Mutational analysis of a minibinder against a DUF5615 protein

The site on this DUF5615 domain-containing protein from the PVC group posed a problem of mixed chemistry. Its helices, loops and strand presented hydrophobic side chains alongside charged groups, histidines and exposed backbone, so a binder had to cover nonpolar surface while accommodating polar groups that would otherwise interact with water.

Target sequence: MSEIRLYVDEDASEGAVIVALRARGIDVVTTAETGHLGVADADQLAWATEQERVLYTFNVRDFARLHGEYLSKGLRHCGIVVLPDQHCSTREKIRRVARFIRSKTAEDMSGHMEYL

Starting sequence of the 64-residue minibinder: MKLSRAERRRLRRRIRLDLRSHRRYLRSQIRGYRRGRGVTLEDVKEAAQYIPNYKAAAAKALAQ

Co-folded model of the target and the binder:
Amino acid sequence: MSEIRLYVDEDASEGAVIVALRARGIDVVTTAETGHLGVADADQLAWATEQERVLYTFNVRDFARLHGEYLSKGLRHCGIVVLPDQHCSTREKIRRVARFIRSKTAEDMSGHMEYL
Amino acid sequence: MKLSRAERRRLRRRIRLDLRSHRRYLRSQIRGYRRGRGVTLEDVKEAAQYIPNYKAAAAKALAQ
Repeated sequence: MSEIRLYVDEDASEGAVIVALRARGIDVVTTAETGHLGVADADQLAWATEQERVLYTFNVRDFARLHGEYLSKGLRHCGIVVLPDQHCSTREKIRRVARFIRSKTAEDMSGHMEYL
Repeated sequence: MKLSRAERRRLRRRIRLDLRSHRRYLRSQIRGYRRGRGVTLEDVKEAAQYIPNYKAAAAKALAQ
């Protein structure tokens, strides 16, 4: 059973959150660090999948659509996790993501979409 | 290529878990709308639409 590794999209890559997740030993990379600023959501999901990473985002609409498209085409991604309430505090975001990481494995997330 | 019996069973479980997640999200949006917490009726309708959209995608996946 493998620990979850995150890919964080541009809007969700808040510095304080990233620092705190890394301080907890969570493997995190961001769009900026991977050269994906301005890249389409579908291409980011494909890249995260190639890297065996769960994609963390605020964008429910676009990723719910992509998730369904992957299923209908028989494609598999490595997981999508969405935080719809992007206006909650930094501390609350860190708490929800950390709890999620501790409660799930990479295998649990394969092909799944979860709401935090 | 046809799914094996085991693969189909795993796919059905995956679909069930995802539908549970979509339904949980819809309930949260309905609650936010009813309580005046910045959730619009259009937000609720959108969240509700994820369920039949996903079921249609699942039907295609299971037909293989």

All structures and binding outcomes here were predicted by computer, not measured. The binder met the target with two helices, and each trial was compared with the best design up to that point, called the template.

In trial 1, mutation of binder alanine 57 to histidine was predicted to be neutral. Ala57, in helix 2, lay against target Gly68. Histidine kept that contact, reached target Glu69 and Ser72, and formed hydrogen bonds to Ser72 and the Gly68 backbone, while binder Asp18 lost its packing against target His112. The added contacts brought no net benefit, and alanine was retained.

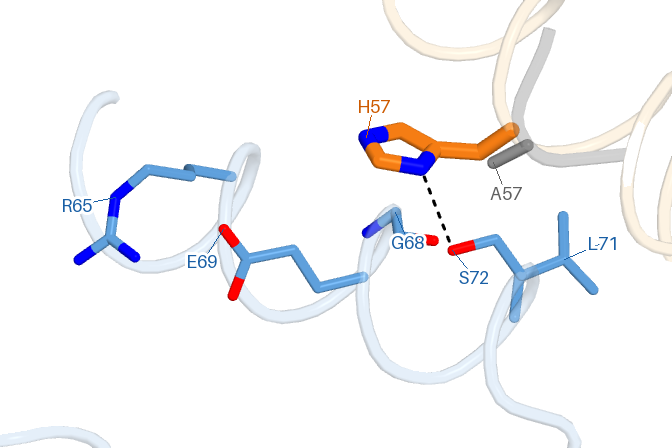
Binder alanine 57 (gray) to histidine (orange), with target Gly68, Glu69, Ser72 and their neighbors in blue. Only one of the repeated predictions is pictured each time, with dashes for its possible hydrogen bonds; the text goes by what most predictions agree on, which may be fewer bonds.

Trial 2 changed binder glutamine 29 to arginine, and predicted affinity increased. Neither side chain at this helix 1 position made a persistent contact with the target. The mutation added positive charge, but the contacts did not explain the gain. Arg29 entered the template.

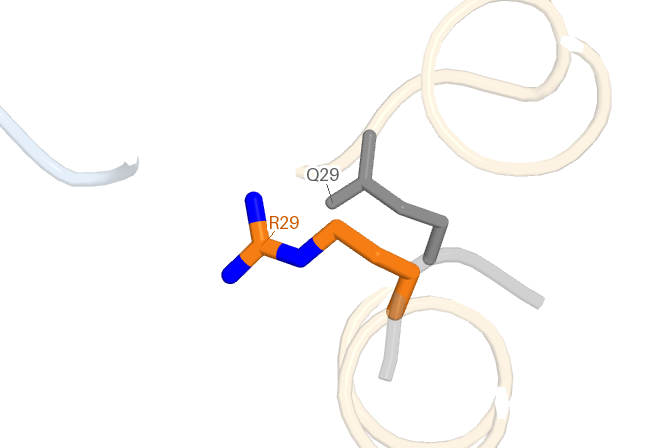
Binder glutamine 29 to arginine, with no target residue near enough to be shown.

In trial 3, binder arginine 24 to methionine was predicted to be tolerated. Arg24, in helix 1, formed a salt bridge with target Glu114, whereas methionine found no lasting partner. A hydrogen bond from binder Gln64 to the backbone of target Ser72 also disappeared. The salt bridge apparently contributed little, as is common for ion pairs exposed to water. The template was unchanged.

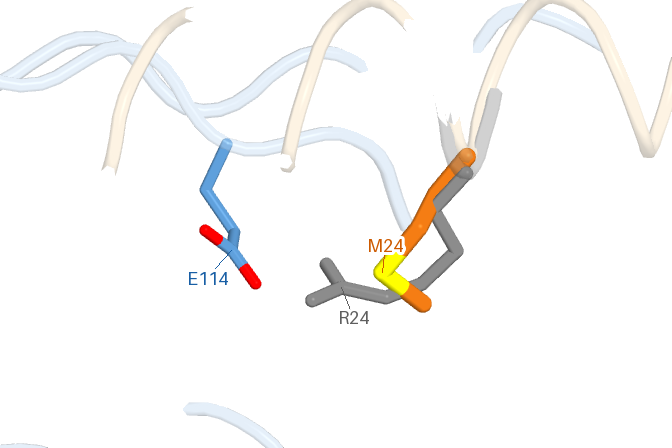
Binder arginine 24 to methionine, beside target Glu114.

Trial 4 took binder glutamate 46 to arginine, and predicted affinity decreased sharply. Glu46, in helix 2, rested against target Arg61 and formed a salt bridge with it. Arginine instead put two positive charges close together, and binder Gln64 lost its hydrogen bond to target Ser72. Exchanging attraction for repulsion probably caused the decline, and Glu46 stayed.

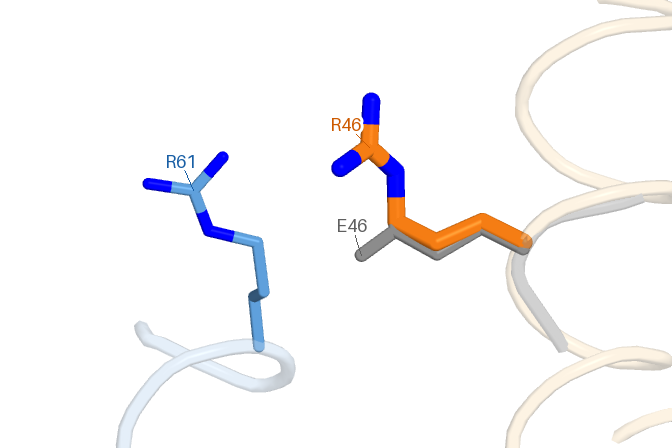
Binder glutamate 46 to arginine, beside target Arg61.

In trial 5, binder tyrosine 50 to tryptophan was predicted to be strongly deleterious. Tyr50, in helix 2, covered target Val60 and Ala64. Tryptophan kept Ala64 but exchanged Val60 for target Arg61, and binder Asp18 no longer packed against target His112. The larger ring system may have fitted poorly against this target helix. It was not adopted.

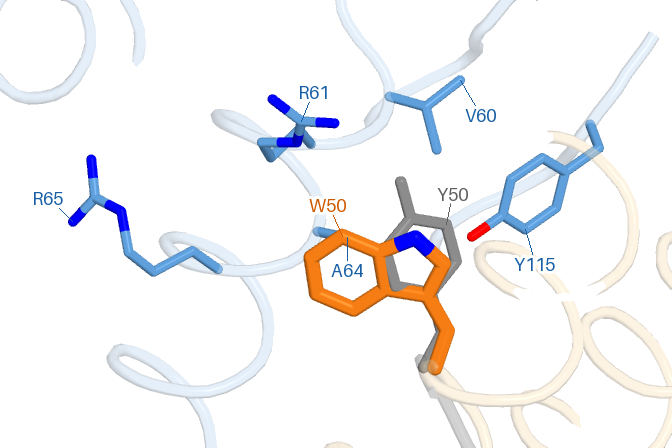
Binder tyrosine 50 to tryptophan, with target Val60, Arg61, Ala64, Arg65 and Tyr115.

Trial 6, binder histidine 22 to methionine, was predicted to be beneficial. His22, in helix 1, both touched and hydrogen-bonded to target Tyr115, and methionine kept only the packing. Nearby, binder Ser21 switched its hydrogen bond from the backbone of target Met113 to that of Tyr115, while binder Ile15 lost contact with target Leu71. A flexible nonpolar chain may have suited the tyrosine ring better than a polar imidazole did. Met22 was carried forward.

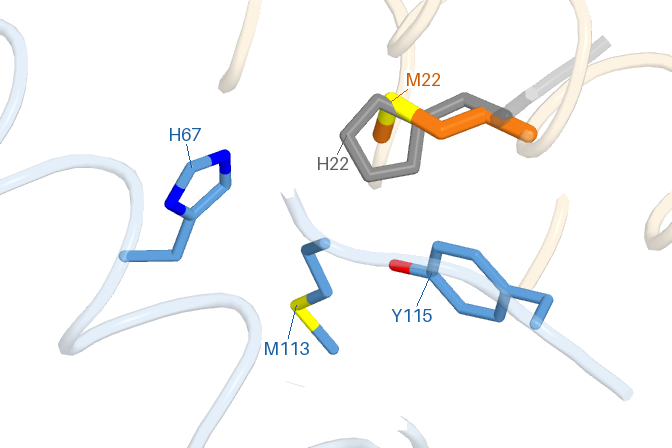
Binder histidine 22 to methionine, with target His67, Met113 and Tyr115.

Trial 7 converted binder arginine 10 to tryptophan, and predicted affinity was higher. Arg10, in helix 1, had no stable partner on the target, whereas tryptophan lay against the target loop residues Arg76 and Ser110. Binder Ser21 also gained contact with target Glu114. The broad indole ring, a good packing partner for arginine, probably helped by extending the interface. Trp10 joined the template.

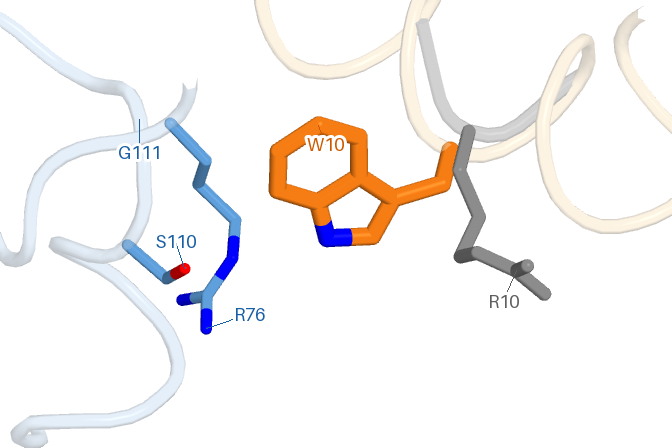
Binder arginine 10 to tryptophan, with target Arg76, Ser110 and Gly111.

In trial 8, binder methionine 22 to histidine was predicted to be deleterious. This reversal restored the hydrogen bond to target Tyr115 and the earlier contacts of binder Ile15 and Ser21, and binder Arg14 bonded to the backbone of target Asp108. Ser21, however, lost its contacts with target Glu114 and Tyr115. As in trial 6, a hydrogen bond did not make histidine the preferred residue, and Met22 remained.

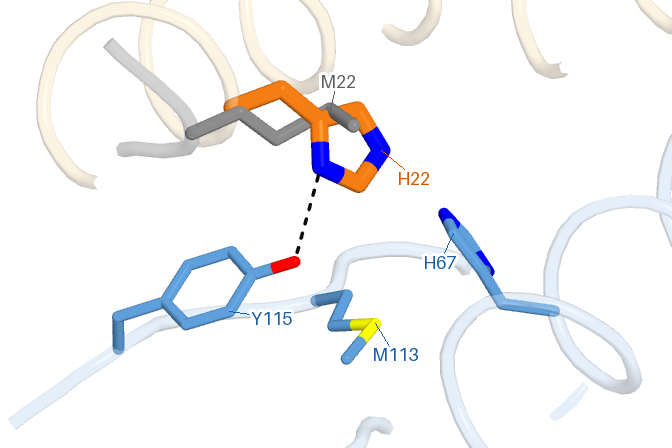
Binder methionine 22 to histidine, with target His67, Met113 and Tyr115.

Trial 9 changed binder tyrosine 50 to phenylalanine, and predicted affinity was essentially unchanged. In this template both rings lay against target Val60, Arg61 and Ala64, which suggested that the hydroxyl group was dispensable. The template kept tyrosine.

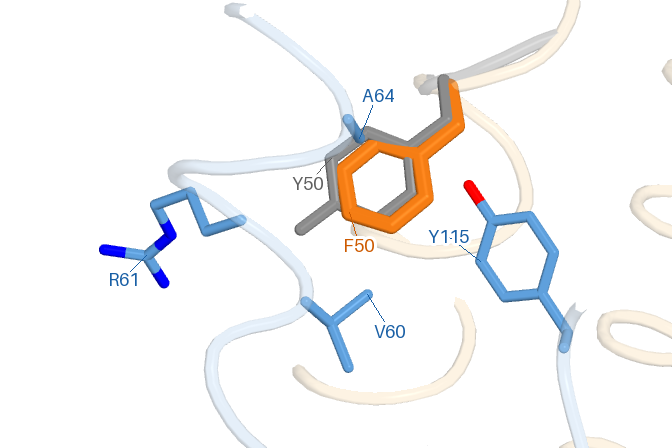
Binder tyrosine 50 to phenylalanine, with target Val60, Arg61, Ala64 and Tyr115.

In trial 10, binder methionine 22 to leucine was predicted to be neutral. Leucine met target Tyr115 as methionine had, so the position appeared to favor nonpolar packing with no particular need for sulfur or an unbranched chain. Methionine was retained.

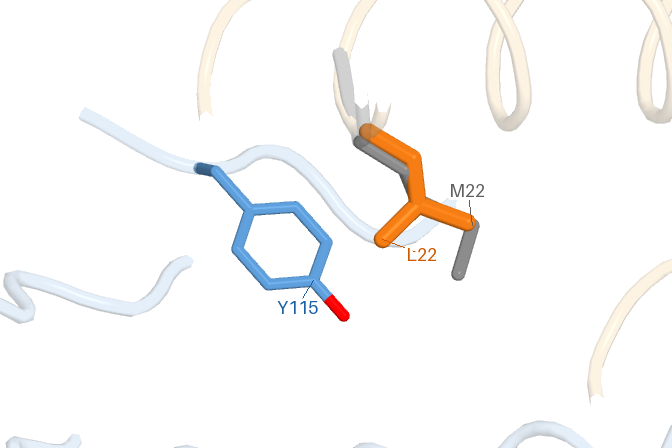
Binder methionine 22 to leucine, beside target Tyr115.

Trial 11, binder serine 21 to tyrosine, was predicted to be severely damaging. Ser21, in helix 1, sat against the target strand, touching Glu114 and hydrogen-bonding to the Tyr115 backbone. With tyrosine the binder could not be placed reliably, so no new contacts could be assigned. There was probably too little room for an aromatic ring so near the strand, and serine stayed.

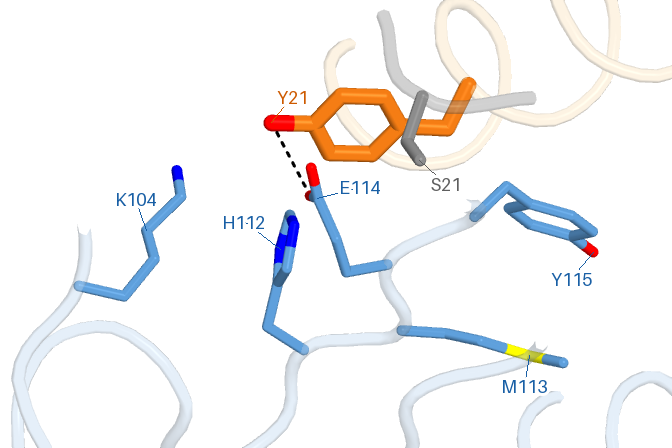
Binder serine 21 to tyrosine, with target Lys104 and His112 through Tyr115.

Trial 12 took binder leucine 11 to glutamate, and predicted affinity was much lower. Both side chains at this helix 1 position only grazed target Leu71, so the contacts did not account for the size of the loss. A charge at the edge of a hydrophobic patch may have been costly. Leu11 was kept.

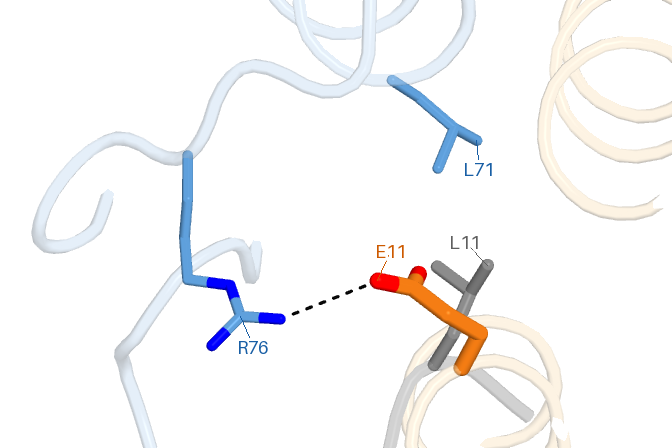
Binder leucine 11 to glutamate, with target Leu71 and Arg76.

Trial 13 combined binder alanine 57 to threonine with alanine 61 to phenylalanine, and the pair was predicted to be strongly deleterious. These helix 2 alanines had rested on target Gly68 and Leu71, respectively. Both replacements contacted target Leu71 and Ser72, and phenylalanine also reached Gly74. Binder Leu11 gained packing against Leu71, but binder Ser21 lost contact with target Glu114, and binder Gln64 lost its bond to Ser72. The added bulk may have disturbed the seating of the helices, although neither mutation could be blamed individually. Both were discarded.

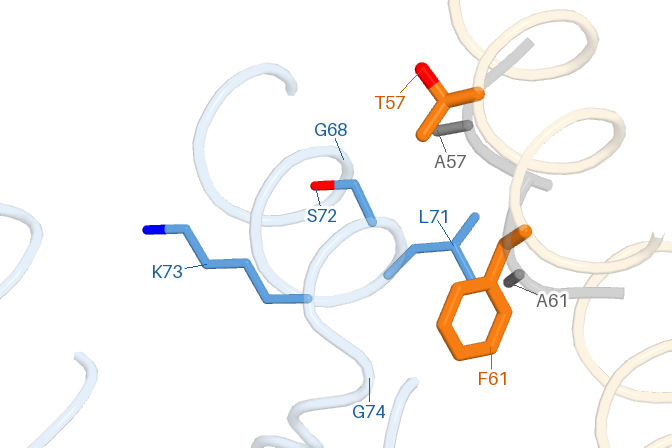
Binder alanine 57 to threonine and alanine 61 to phenylalanine, with target Gly68 and Leu71 through Gly74.

Trial 14 combined binder aspartate 18 to asparagine with tyrosine 50 to histidine, and the pair was predicted to be advantageous. Asp18, in helix 1, hydrogen-bonded to target His67, His112 and the Met113 backbone. Asparagine, whose amide can both donate and accept, preserved these bonds and added one to the backbone of target Gly111, though it stopped packing against His67. His50 touched target Ala64 but gave up Val60 and Arg61.

Elsewhere, binder Arg14 bonded to the backbone of target Asp108, and binder Ile15 and Glu46 gained packing against target Leu71 and Arg61, respectively. Binder Ser21 lost its contacts with target Glu114 and Tyr115. The richer hydrogen bonding was a plausible source of the gain, but neither mutation was tested alone. Both entered the template.

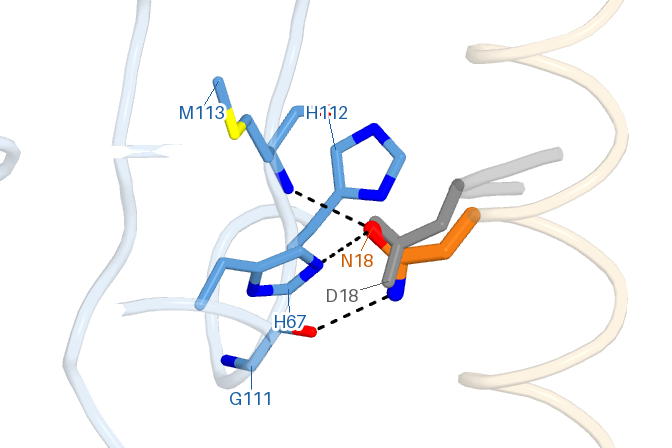
Binder aspartate 18 to asparagine, with target His67, Gly111, His112 and Met113.

In trial 15, binder asparagine 18 to isoleucine was predicted to be highly damaging. Asn18 had linked target His67 and His112 with the backbone of Gly111 and Met113, whereas the isoleucine variant yielded no dependable model of the complex. A hydrocarbon side chain cannot supply those hydrogen bonds, which probably explained the result. Asparagine was retained.

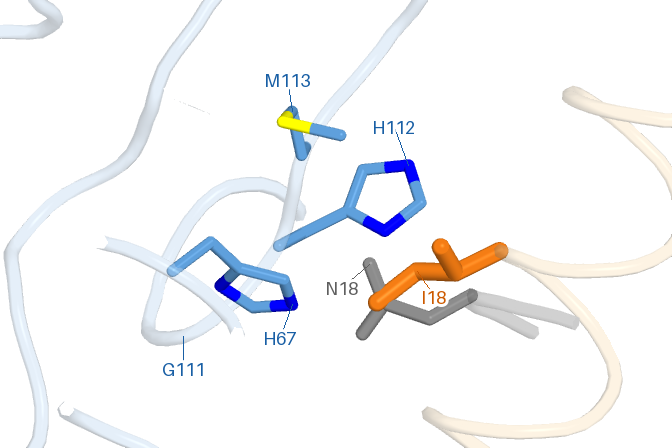
Binder asparagine 18 to isoleucine, with target His67, Gly111, His112 and Met113.

Trial 16 changed binder asparagine 18 to tryptophan, and predicted affinity decreased steeply. Tryptophan replaced the polar network with packing against target Ala64, His67, Leu71 and Met113 and a hydrogen bond to Tyr115. Binder Trp10 and Arg14 gained contacts on a target loop, but binder Tyr25, Glu46 and Tyr54 lost their packing against target Val60, Arg61 and His67, respectively. The new contacts apparently could not compensate for the lost bonds and disturbed packing, and Asn18 stayed.

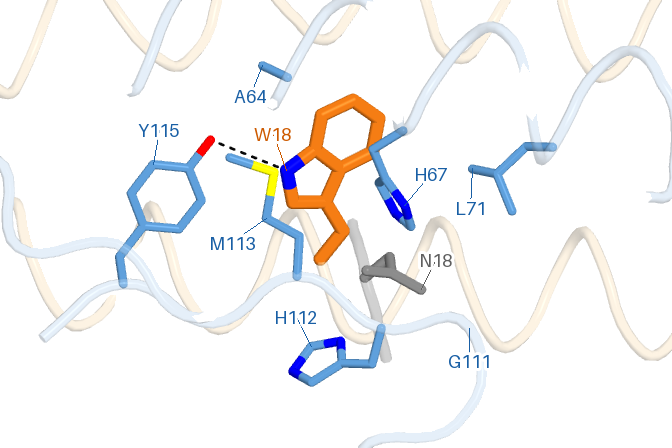
Binder asparagine 18 to tryptophan, among target residues including Ala64, His67, Leu71, Met113 and Tyr115.

In trial 17, binder tyrosine 25 to phenylalanine was predicted to be tolerated. From helix 1, either ring nestled against target Val60, Pro84 and Tyr115. This largely nonpolar patch seemed to make little use of the hydroxyl group. The template was left as it was.

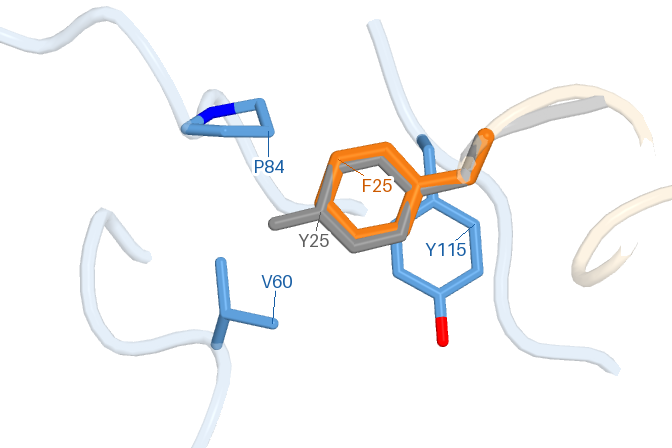
Binder tyrosine 25 to phenylalanine, with target Val60, Pro84 and Tyr115.

Trial 18 converted binder tyrosine 54 to methionine, and predicted affinity was far lower. Both residues reached from helix 2 to target His67 and Leu71, and binder His50 even gained packing and a hydrogen bond with target Tyr115. The contacts alone therefore did not explain the loss, although a rigid, flat ring may have covered this surface better than a flexible chain. Tyr54 was kept.

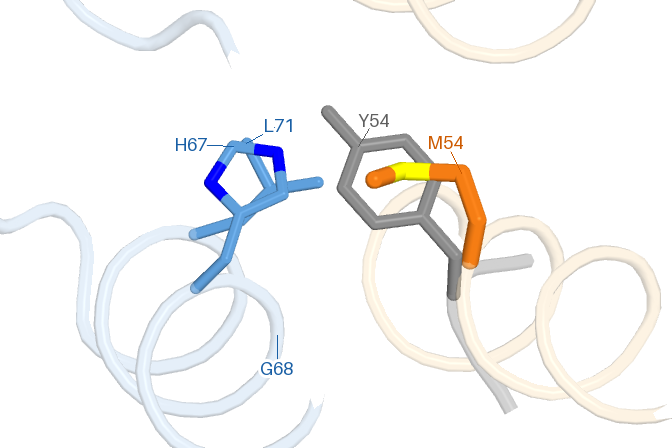
Binder tyrosine 54 to methionine, with target His67, Gly68 and Leu71.

The best design was the template established in trial 14. It carried arginine 10 to tryptophan, aspartate 18 to asparagine, histidine 22 to methionine, glutamine 29 to arginine and tyrosine 50 to histidine. Its predicted affinity was much higher than that of the starting design, and its interface was modelled with confidence.

Final sequence: MKLSRAERRWLRRRIRLNLRSMRRYLRSRIRGYRRGRGVTLEDVKEAAQHIPNYKAAAAKALAQ

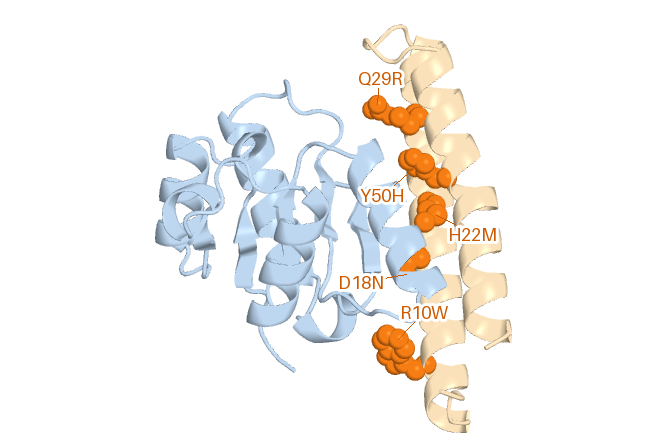
The whole final complex, with the target pale blue, the binder pale orange and side chains that differ from the start as orange spheres.

Overall, the predictions favored a compact polar residue at the center of the interface, surrounded by aromatic and aliphatic packing. On helix 1, they called for a hydrogen-bonding side chain such as Asn18 between target His67 and the Gly111 to Met113 segment, with a small Ser21 beside the strand. Around these they favored binder Trp10 against the target loops, methionine or leucine at position 22 against target Tyr115, and tyrosine or phenylalanine at position 25 over target Val60 and Pro84. Binder Arg29 helped for no evident structural reason.

On helix 2, the predictions favored Glu46 opposite target Arg61, a single ring at position 50 over target Ala64, and Tyr54 against target His67 and Leu71. They argued against glutamate at binder position 11, hydrophobic residues at 18, a bulky ring at 21, positive charge at 46, tryptophan at 50, methionine at 54, and threonine at 57 together with phenylalanine at 61. Additional contacts alone were an unreliable guide to predicted affinity.